Q: The target is General odorant-binding protein 83a-like, from Chalcidoidea: MDIDGLKNMVKPMSKSCKSKTGVSDELVQGTHNGEFPRDRKLMCYFKCISVLLKIMNKQGEVNTKTVENQINILANDEVAPRLKEVAKLCYETVERNEDACEYALDLAYCTFTKDSSVYFLP

The starting antibody Fv, numbered sequentially along each chain, is: VH: EVQLVQSGAEVKKPGESLKISCKGSGYKLKKIHIGWVRQMPGKGLEWMGIINIFDSDTRYSPSFQGQVTISADKSISTAYLQWSSLKASDTAMYYCARVYRRYRRLTFWGQGTLVTVSS VL: DIVMTQSPDSLAVSLGERATINCKSSQSLFSPKYRQDALAWYQQKPGQPPKLLIYWNSTRRSGVPDRFSGSGSGTDFTLTISSLQAEDVAVYYCQQILSLTLTFGQGTKVEIK

Co-folded model of the target and the binder:
């Protein structure tokens, strides 16, 4: 899938995670403008999506081989190398955090700041 | 889980040197920062400084700049706090803590090292 | 440096009653980047290291009982223990996490009346 395909695939996950966490649409849409506040609902929204995408387990652990495999399954040959590069960089630079919700938001923020063109979360 | 184990209590005389340690365990410790906090007897908490274990990037609180040395050995996941010449006023409990550098909150604490400096 | 001032210095409260600890900062702790007040609360029981209770003003750390809550904004903050338990006897510290030079309040000792 290209980036538009990935965005479409994530839409039902986003709807489910908004319902589960209670995060507002305003907060989620603000992330596309680089606004990642320490709102508990927003942080856990990113954890919810990360777990559904199988890039994070429920304990907040990230396995880099699993993430690479998910990217290879989901992304086409044009998008996959960019996603892998950003994922590796962000895994290495973002500090591991015991708060899985905050860690998920920090990983999403890193993805956005390093290459917003591959930020496919709604 | 991050665990921080500090070296044992020390009884010293003024003018002596001392190096105390904070050893971390946990799979991800090589990507963490360690901070040092002083607590003088019956007093509150005082921030001393922080070190990145892996590149030894160190920042001191202004009150402690030039008074102590903070260092690390990444091969054994250990941070150090060192005095070249102890004073009686250095008598305190010294804690190390895991610091999220961006957010600066102290998430995991060592058990403390009591340093007593007396004639 | 950001000066953190707690009140009262000590507090005696009956079991099951509400304990309220105030913390004032010399300047606003609001972080525009994170849209949150950069404040943490710690509990230190006798003979133990401090433990992080609350960060970002109102977020309880995992495992902290819900009787602990943080509130306030800007320069004025409050830690509330809604129903004091025997194990809550401790010294409580606020800490600003906005500045690179971290600072703590002087502490508030909570005792059973």
């Amino acid at each position: 899938m290209d980036i538009d395909g990935l965005k479409n695939m994530v839409k039902p996950m986003s709807k489910s995670c908004k319902s589960k966490t209670g995060v507002s649409d305003e907060l989620v849409q603000g992330t596309h403008n680089g606004e990642f506040p320490r709102d508990r609902k927003l942080m856990c929204y990113f954890k919810c999506i990360s777990v559904l995408l199988k890039i994070m387990n429920k304990q907040g652990e990230v396995n880099t081989k699993t993430v690479e495999n998910q990217i290879n399954i989901l992304a086409n040959d044009e998008v996959a190398p960019r996603l892998k590069e950003v994922a590796k960089l962000c895994y290495e630079t973002v500090e591991r955090n015991e708060d899985a919700c905050e860690y998920a938001l920090d990983l999403a923020y890193c993805t956005f700041t390093k290459d917003s063109s591959v930020y496919f979360l709604p | 889980e991050v665990q921080l184990v500090q070296s044992g209590a020390e009884v010293k005389k003024p003018g002596e040197s001392l190096k105390i340690s904070c050893k971390g365990s946990g799979y991800k410790l090589k990507k963490i920062h360690i901070g040092w906090v002083r607590q003088m007897p019956g007093k509150g908490l005082e921030w001393m400084g922080i070190i990145n274990i892996f590149d030894s990037d160190t920042r001191y609180s202004p009150s402690f700049q030039g008074q102590v040395t903070i260092s690390a050995d990444k091969s054994i996941s250990t941070a150090y706090l060192q005095w070249s010449s102890l004073k009686a006023s250095d008598t305190a409990m010294y804690y190390c803590a895991r610091v999220y550098r961006r957010y600066r909150r102290l998430t995991f604490w060592g058990q403390g090292t009591l340093v007593t400096v007396s004639s | 440096d950001i000066v953190m001032t707690q009140s009262p210095d000590s507090l005696a409260v009956s079991l099951g009653e509400r304990a309220t600890i105030n913390c004032k900062s010399s300047q606003s702790l609001f972080s525009p980047k994170y849209r949150q007040d950069a404040l943490a609360w710690y509990q230190q029981k006798p003979g133990q290291p401090p433990k992080l209770l609350i960060y970002w003003n109102s977020t309880r750390r995992s495992g902290v009982p819900d009787r602990f809550s943080g509130s306030g904004s800007g320069t004025d903050f409050t830690l509330t223990i809604s129903s004091l338990q025997a194990e809550d006897v401790a010294v409580y510290y606020c800490q600003q996490i906005l500045s690179l030079t971290l600072t703590f309040g002087q502490g508030t000792k909570v005792e059973i009346k």

A: Every structure here, and every gain, loss or lack of change in binding, is computed rather than measured.

Q: What do VH F108W and VL Y34F do?

A: VH F108, in CDR-H3, rests against target E98, while VL Y34, in CDR-L1, lies against target R38 and shares a backbone hydrogen bond with it. Predicted binding is essentially unchanged, so neither mutation is kept. The tryptophan only grazes E98. The phenylalanine loses the backbone bond but still covers R38, suggesting that the ring matters more than its hydroxyl.

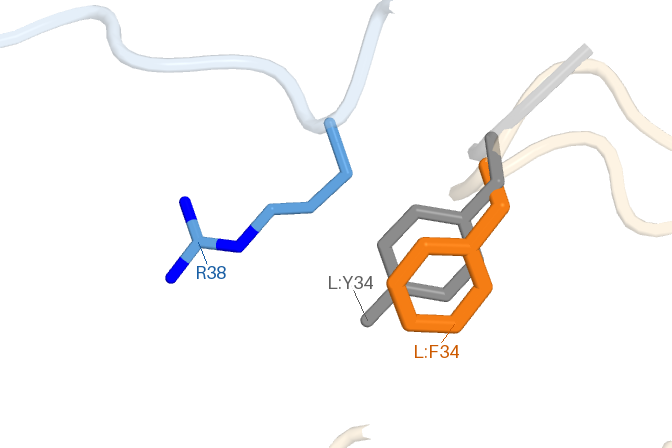
VL Y34F by target R38, with the old binder overlaid on the new pose; old side chains are gray, new ones orange and target residues blue. Only one of the repeated predictions is pictured each time, with dashes for its possible hydrogen bonds; the text goes by what most predictions agree on, which may be fewer bonds.

Q: What about VH Y100H with VL A38S?

A: VH Y100, in CDR-H3, hydrogen-bonds to target N97 and the E98 backbone; VL A38, in CDR-L1, has no stable target contact. The pair is predicted to strengthen binding, and this variant becomes the parent sequence. The histidine nestles against target E95 and N97, while the serine makes no lasting contact. VH R102 gains a salt bridge to target D106, though CDR-L1 loses three polar contacts. The smaller ring may let CDR-H3 settle better, but neither mutation is tested alone.

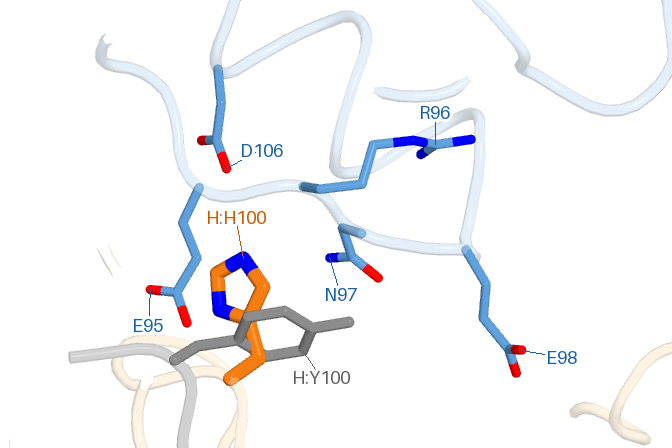
VH Y100H among target E95, N97 and E98.

Q: And VH R98L with VH R105I?

A: Both are in CDR-H3, where VH R98 brushes target R96 and VH R105 forms a salt bridge with target E102. This variant is predicted to weaken binding sharply and is dropped. It has no reliable bound structure. Replacing two positive charges with hydrocarbon probably suits this acidic patch poorly.

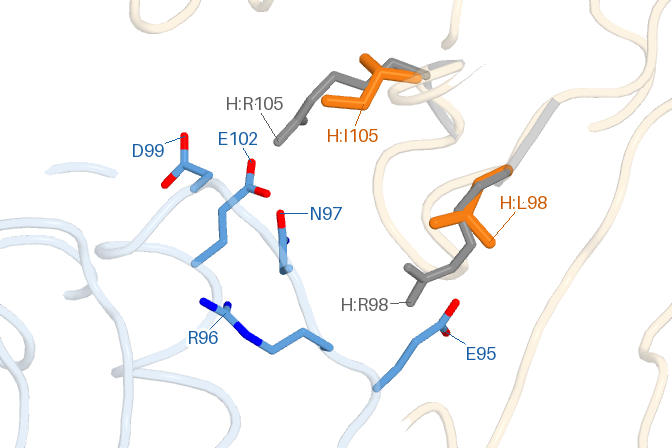
VH R98L and R105I on the parent's pose, near target R96 and E102.

Q: Suppose VH R105N is paired with VL Y34Q?

A: VH R105 bridges to target E102, and VL Y34 lies against target R38. These mutations are predicted to weaken binding greatly, so the parent sequence stays. Where the antibody would sit is uncertain. Neutral amides supply neither a charge for E102 nor a ring for R38, and either loss could matter.

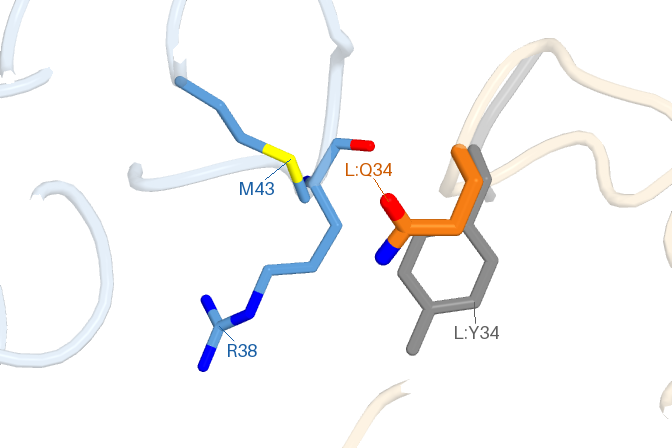
VL Y34Q on the parent's pose, near target R38 and M43.

Q: How do VH L29E and VL Y55W fare?

A: VH L29, in CDR-H1, leans on target R96; the framework residue VL Y55 contacts and hydrogen-bonds to target D99. Binding is predicted to stay about level, and neither is adopted. The glutamate still touches R96 but approaches the like charge of target E95. The tryptophan holds against D99 without the hydrogen bond. CDR-L1 regains its three polar contacts while the VH R102 salt bridge goes, so gains and losses may cancel.

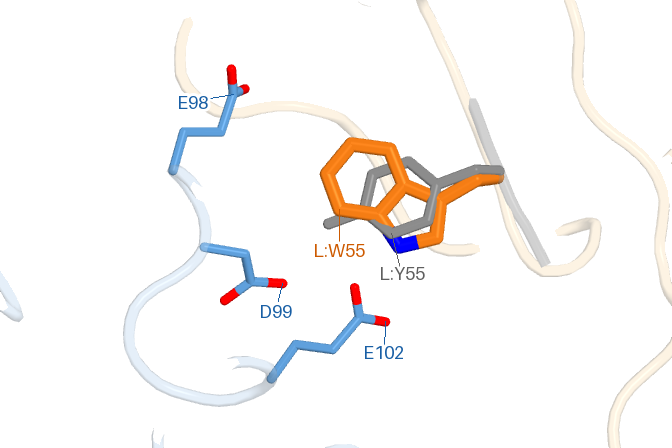
VL Y55W by target D99, with the old binder overlaid on the new pose.

Q: What happens with VH Y103K and VH R105K?

A: VH Y103, in CDR-H3, sits against target M43 and E102 and hydrogen-bonds to D106, while VH R105 pairs with E102. The variant is predicted to weaken binding severely and is discarded. No dependable binding position emerges. Positive charge alone seems insufficient: lysine lacks both tyrosine's flat ring and arginine's broad hydrogen-bonding group.

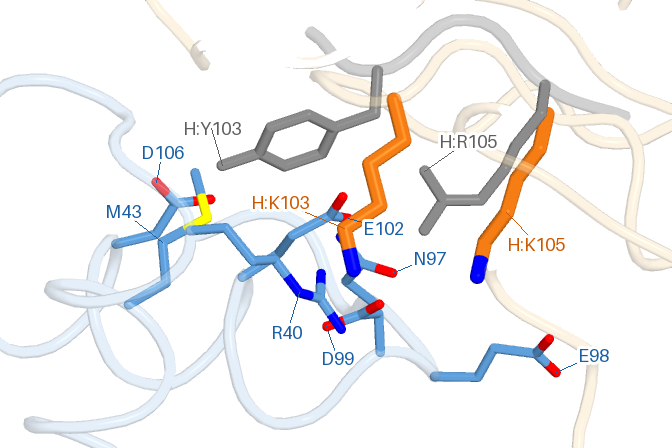
VH Y103K and R105K on the parent's pose, near target M43, E102 and D106.

Q: And VH K30Y with VH Y103W?

A: VH K30, in CDR-H1, just reaches target E92; VH Y103 touches target M43, E102 and D106. Together they are predicted to weaken binding, leaving the parent sequence in place. The new contacts cannot be assigned with confidence. Tryptophan is bulkier and lacks the hydroxyl, which may spoil the fit by D106, though the lost lysine could also contribute.

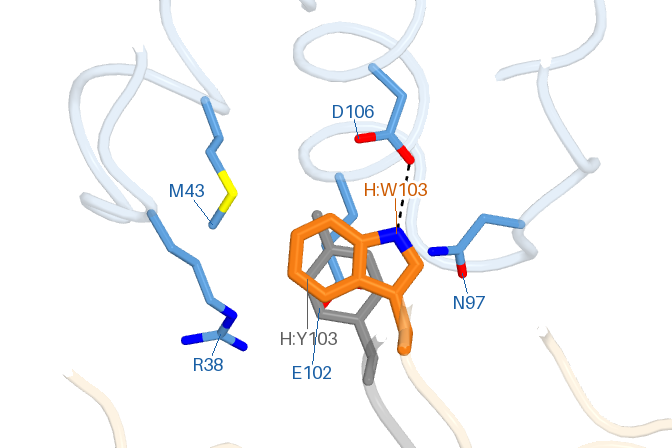
VH Y103W near target M43, E102 and D106.

Q: What do VH R102Q and VL I97M do?

A: VH R102, in CDR-H3, forms a salt bridge with target D106 but also presses on the like-charged target R38. VL I97, in CDR-L3, has no persistent target contact. The mutations are predicted to strengthen binding, and both join the parent sequence. The glutamine's backbone bonds to target E95, while the methionine stays off the interface. VH K31 and R105 gain hydrogen bonds to target T93 and N97 respectively, and VL Y34 recovers its backbone bond, although VH H33 loses its bond to E95. Relieving repulsion with R38 plausibly outweighs the lost salt bridge, but the methionine's share is unknown.

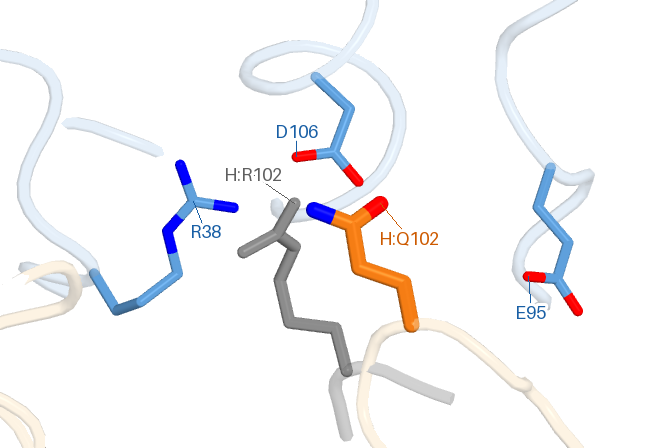
VH R102Q with target R38, E95 and D106.

Q: What of VH K31L with VH Y103D?

A: VH K31, in CDR-H1, touches target T93 and bonds to its backbone. VH Y103 now hydrogen-bonds to target R38 and D106 and rests on E102. The pair is predicted to weaken binding markedly and is rejected. The complex has no trustworthy arrangement. Aspartate would likely repel E102 and D106, and leucine cannot make a side-chain hydrogen bond.

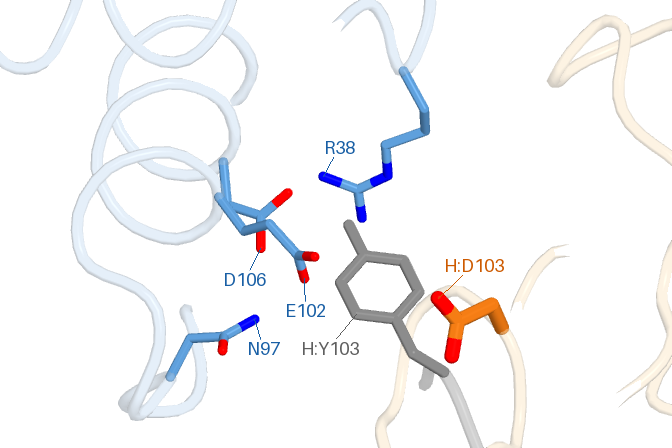
VH Y103D near target R38, E102 and D106.

Q: How about VH F108Y and VL Y55A?

A: VH F108 only skims target E98, and VL Y55 contacts and bonds to target D99. This combination is predicted to weaken binding, so it is not kept. The new tyrosine settles on E98 and VH R98 gains salt bridges, but the alanine has no regular contact and VH K31 leaves target T93. Uncovering D99 is a likely cost.

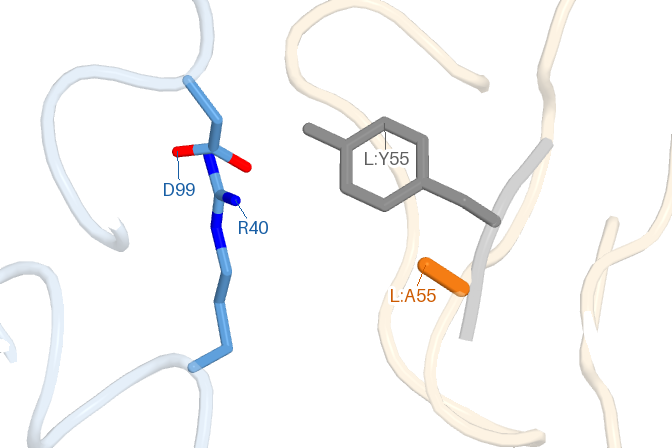
VL Y55A near target R40 and D99.

Q: And VH H33Q with VL Y55H?

A: VH H33, in CDR-H1, now scarcely meets target E95, while VL Y55 holds target D99. These are predicted to weaken binding, and the parent sequence stands. The glutamine also scarcely meets E95, and VH K31 loses target T93. The new histidine bonds to D99 without resting against it, hinting that a larger ring matters more than the bond.

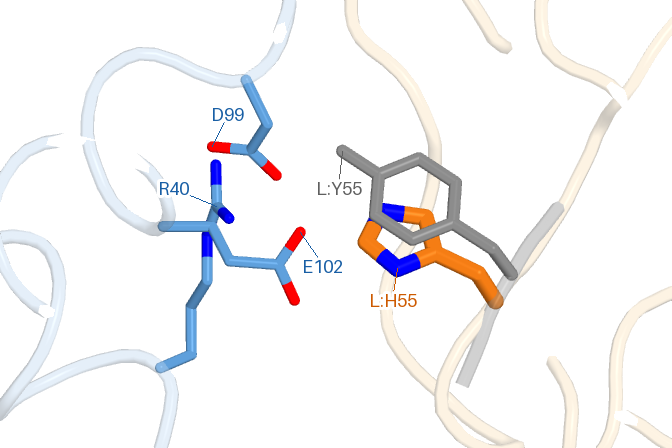
VL Y55H near target R40, D99 and E102.

Q: What if VH Y103R and VL Y34R go in together?

A: Both tyrosines contact target R38, and VH Y103 also engages target E102 and D106. The variant is predicted to weaken binding drastically and is set aside. Its placement on the target is unresolved. Two more positive charges beside R38 probably repel it, and both rings are gone.

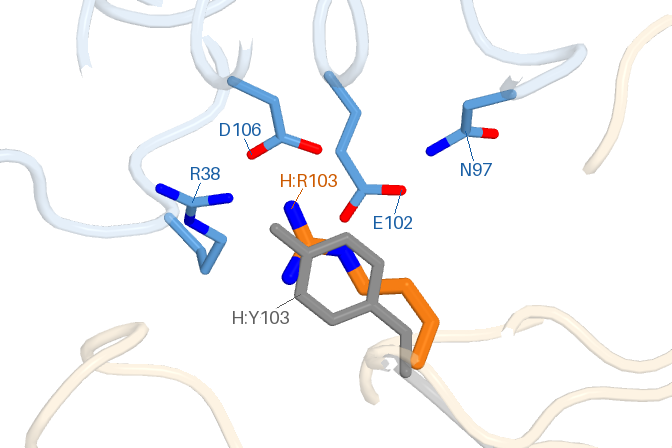
VH Y103R on the parent's pose, near target R38, E102 and D106.

Q: What do VL R35Q and VL T59I bring?

A: VL R35, in CDR-L1, lies against target P37, and VL T59, in CDR-L2, against target R40. They are predicted to strengthen binding, and both enter the parent sequence. Each new residue keeps the same partner, so the contacts do not explain the gain. Isoleucine may cover the hydrocarbon stem of R40 better, and glutamine removes a positive charge near target R38.

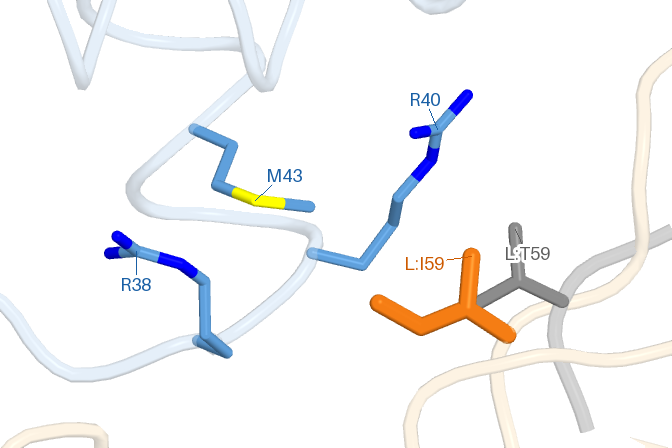
VL T59I near target R38, R40 and M43.

Q: And VL Q35W with VL W56Y?

A: VL Q35 touches target P37; VL W56, in CDR-L2, lies on target R38 and hydrogen-bonds to E102. The pair is predicted to weaken binding substantially and is dropped. The new tryptophan still meets P37, and the tyrosine bonds to both R38 and E102. However, VH Y103 loses its bond to R38, VL I59 leaves target R40, and VL R61 loses its salt bridge to target E98. Local gains apparently come at the neighbors' expense.

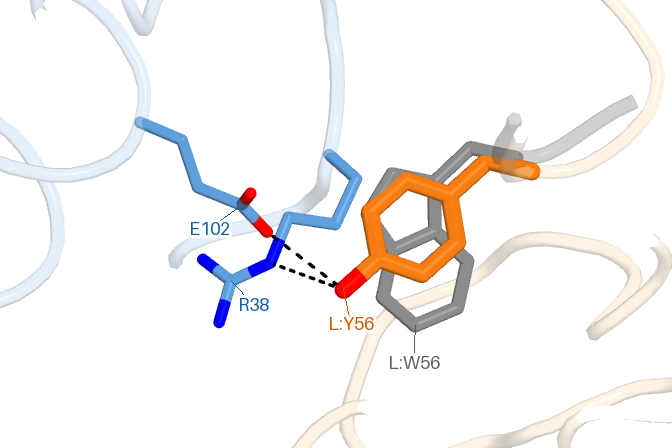
VL W56Y with target R38 and E102.

Q: How do VH Y103D and VL Y34D fare?

A: VH Y103 spans target R38, E102 and D106, and VL Y34 lies along R38. The two aspartates are predicted to weaken binding steeply, so neither is kept. No convincing bound structure results. They might attract R38, but they sacrifice both rings and put negative charge beside E102 and D106.

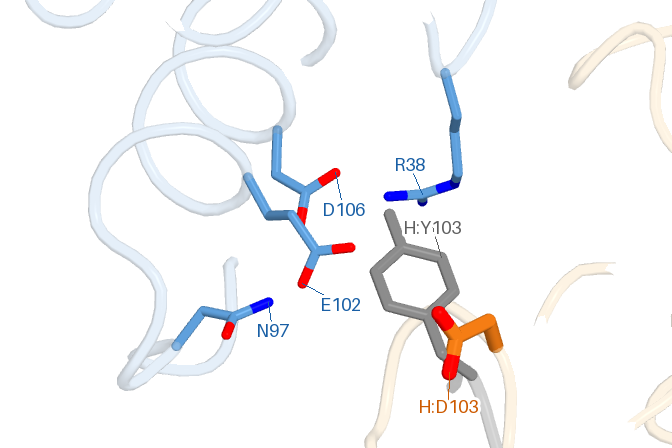
VH Y103D near target R38, E102 and D106.

Q: What about VH L29F and VL Y55K?

A: VH L29 rests on target R96, and VL Y55 on target D99 with a hydrogen bond. The variant is predicted to weaken binding and is not carried forward. The lysine forms salt bridges to target D99 and E102, but the phenylalanine has no lasting contact and VL R61 loses its bridge to target E98. The new charge pairs seem not to repay these losses and the missing ring.

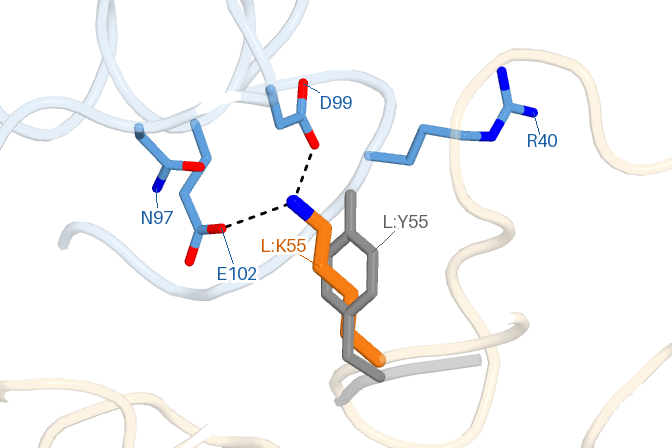
VL Y55K with target D99 and E102.

Q: And VL Y34F with VL W56Q?

A: Both original rings lie on target R38, and VL W56 also bonds to target E102. These mutations are predicted to weaken binding, so the parent sequence remains. The phenylalanine stays on R38, but the glutamine leaves it and hardly reaches E102. VH Y103 also loses its R38 bond. Since VL Y34F appeared tolerated earlier, losing the tryptophan is the likelier cause.

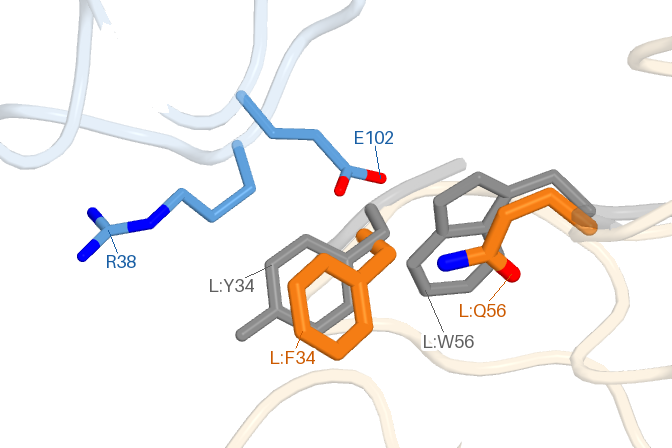
VL Y34F and W56Q by target R38 and E102, with the old binder overlaid on the new pose.

Q: Which design comes out best overall?

A: The one with VH Y100H and R102Q and VL R35Q, A38S, T59I and I97M. It has a confidently modelled interface and is predicted to bind much more strongly than the start: VH: EVQLVQSGAEVKKPGESLKISCKGSGYKLKKIHIGWVRQMPGKGLEWMGIINIFDSDTRYSPSFQGQVTISADKSISTAYLQWSSLKASDTAMYYCARVHRQYRRLTFWGQGTLVTVSS VL: DIVMTQSPDSLAVSLGERATINCKSSQSLFSPKYQQDSLAWYQQKPGQPPKLLIYWNSIRRSGVPDRFSGSGSGTDFTLTISSLQAEDVAVYYCQQMLSLTLTFGQGTKVEIK

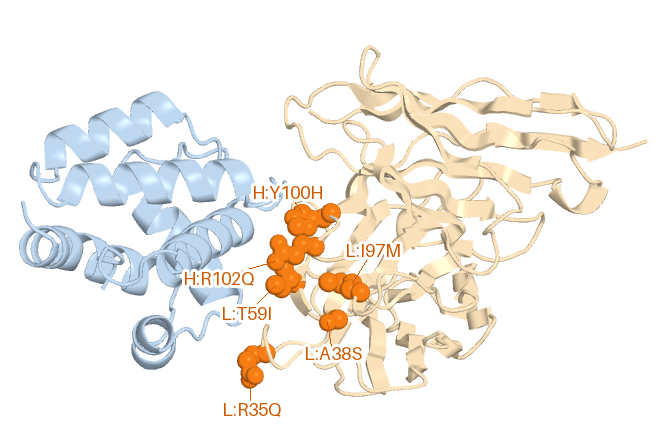
The final complex, target pale blue and binder pale orange, with changed side chains as orange spheres.

Q: What does this target want from a binder?

A: The predictions favor aromatic rings around target R38 and the neighboring acids: tyrosine at VH 103, tryptophan at VL 56, tyrosine or phenylalanine at VL 34, and a large ring at VL 55 against target D99. They favor arginine at VH 105 for target E102, with VL R61 pairing with target E98. The preferred design also has histidine at VH 100 and glutamine at VH 102 by target E95, glutamine at VL 35 on target P37, and isoleucine at VL 59 on target R40.

Mutations always come in pairs here, so individual roles are inferred. Still, the predictions argue against replacing VH Y103, VH R105 or VL W56, shrinking VL Y55, crowding target R38 with positive charge, or trading these rings for charged side chains.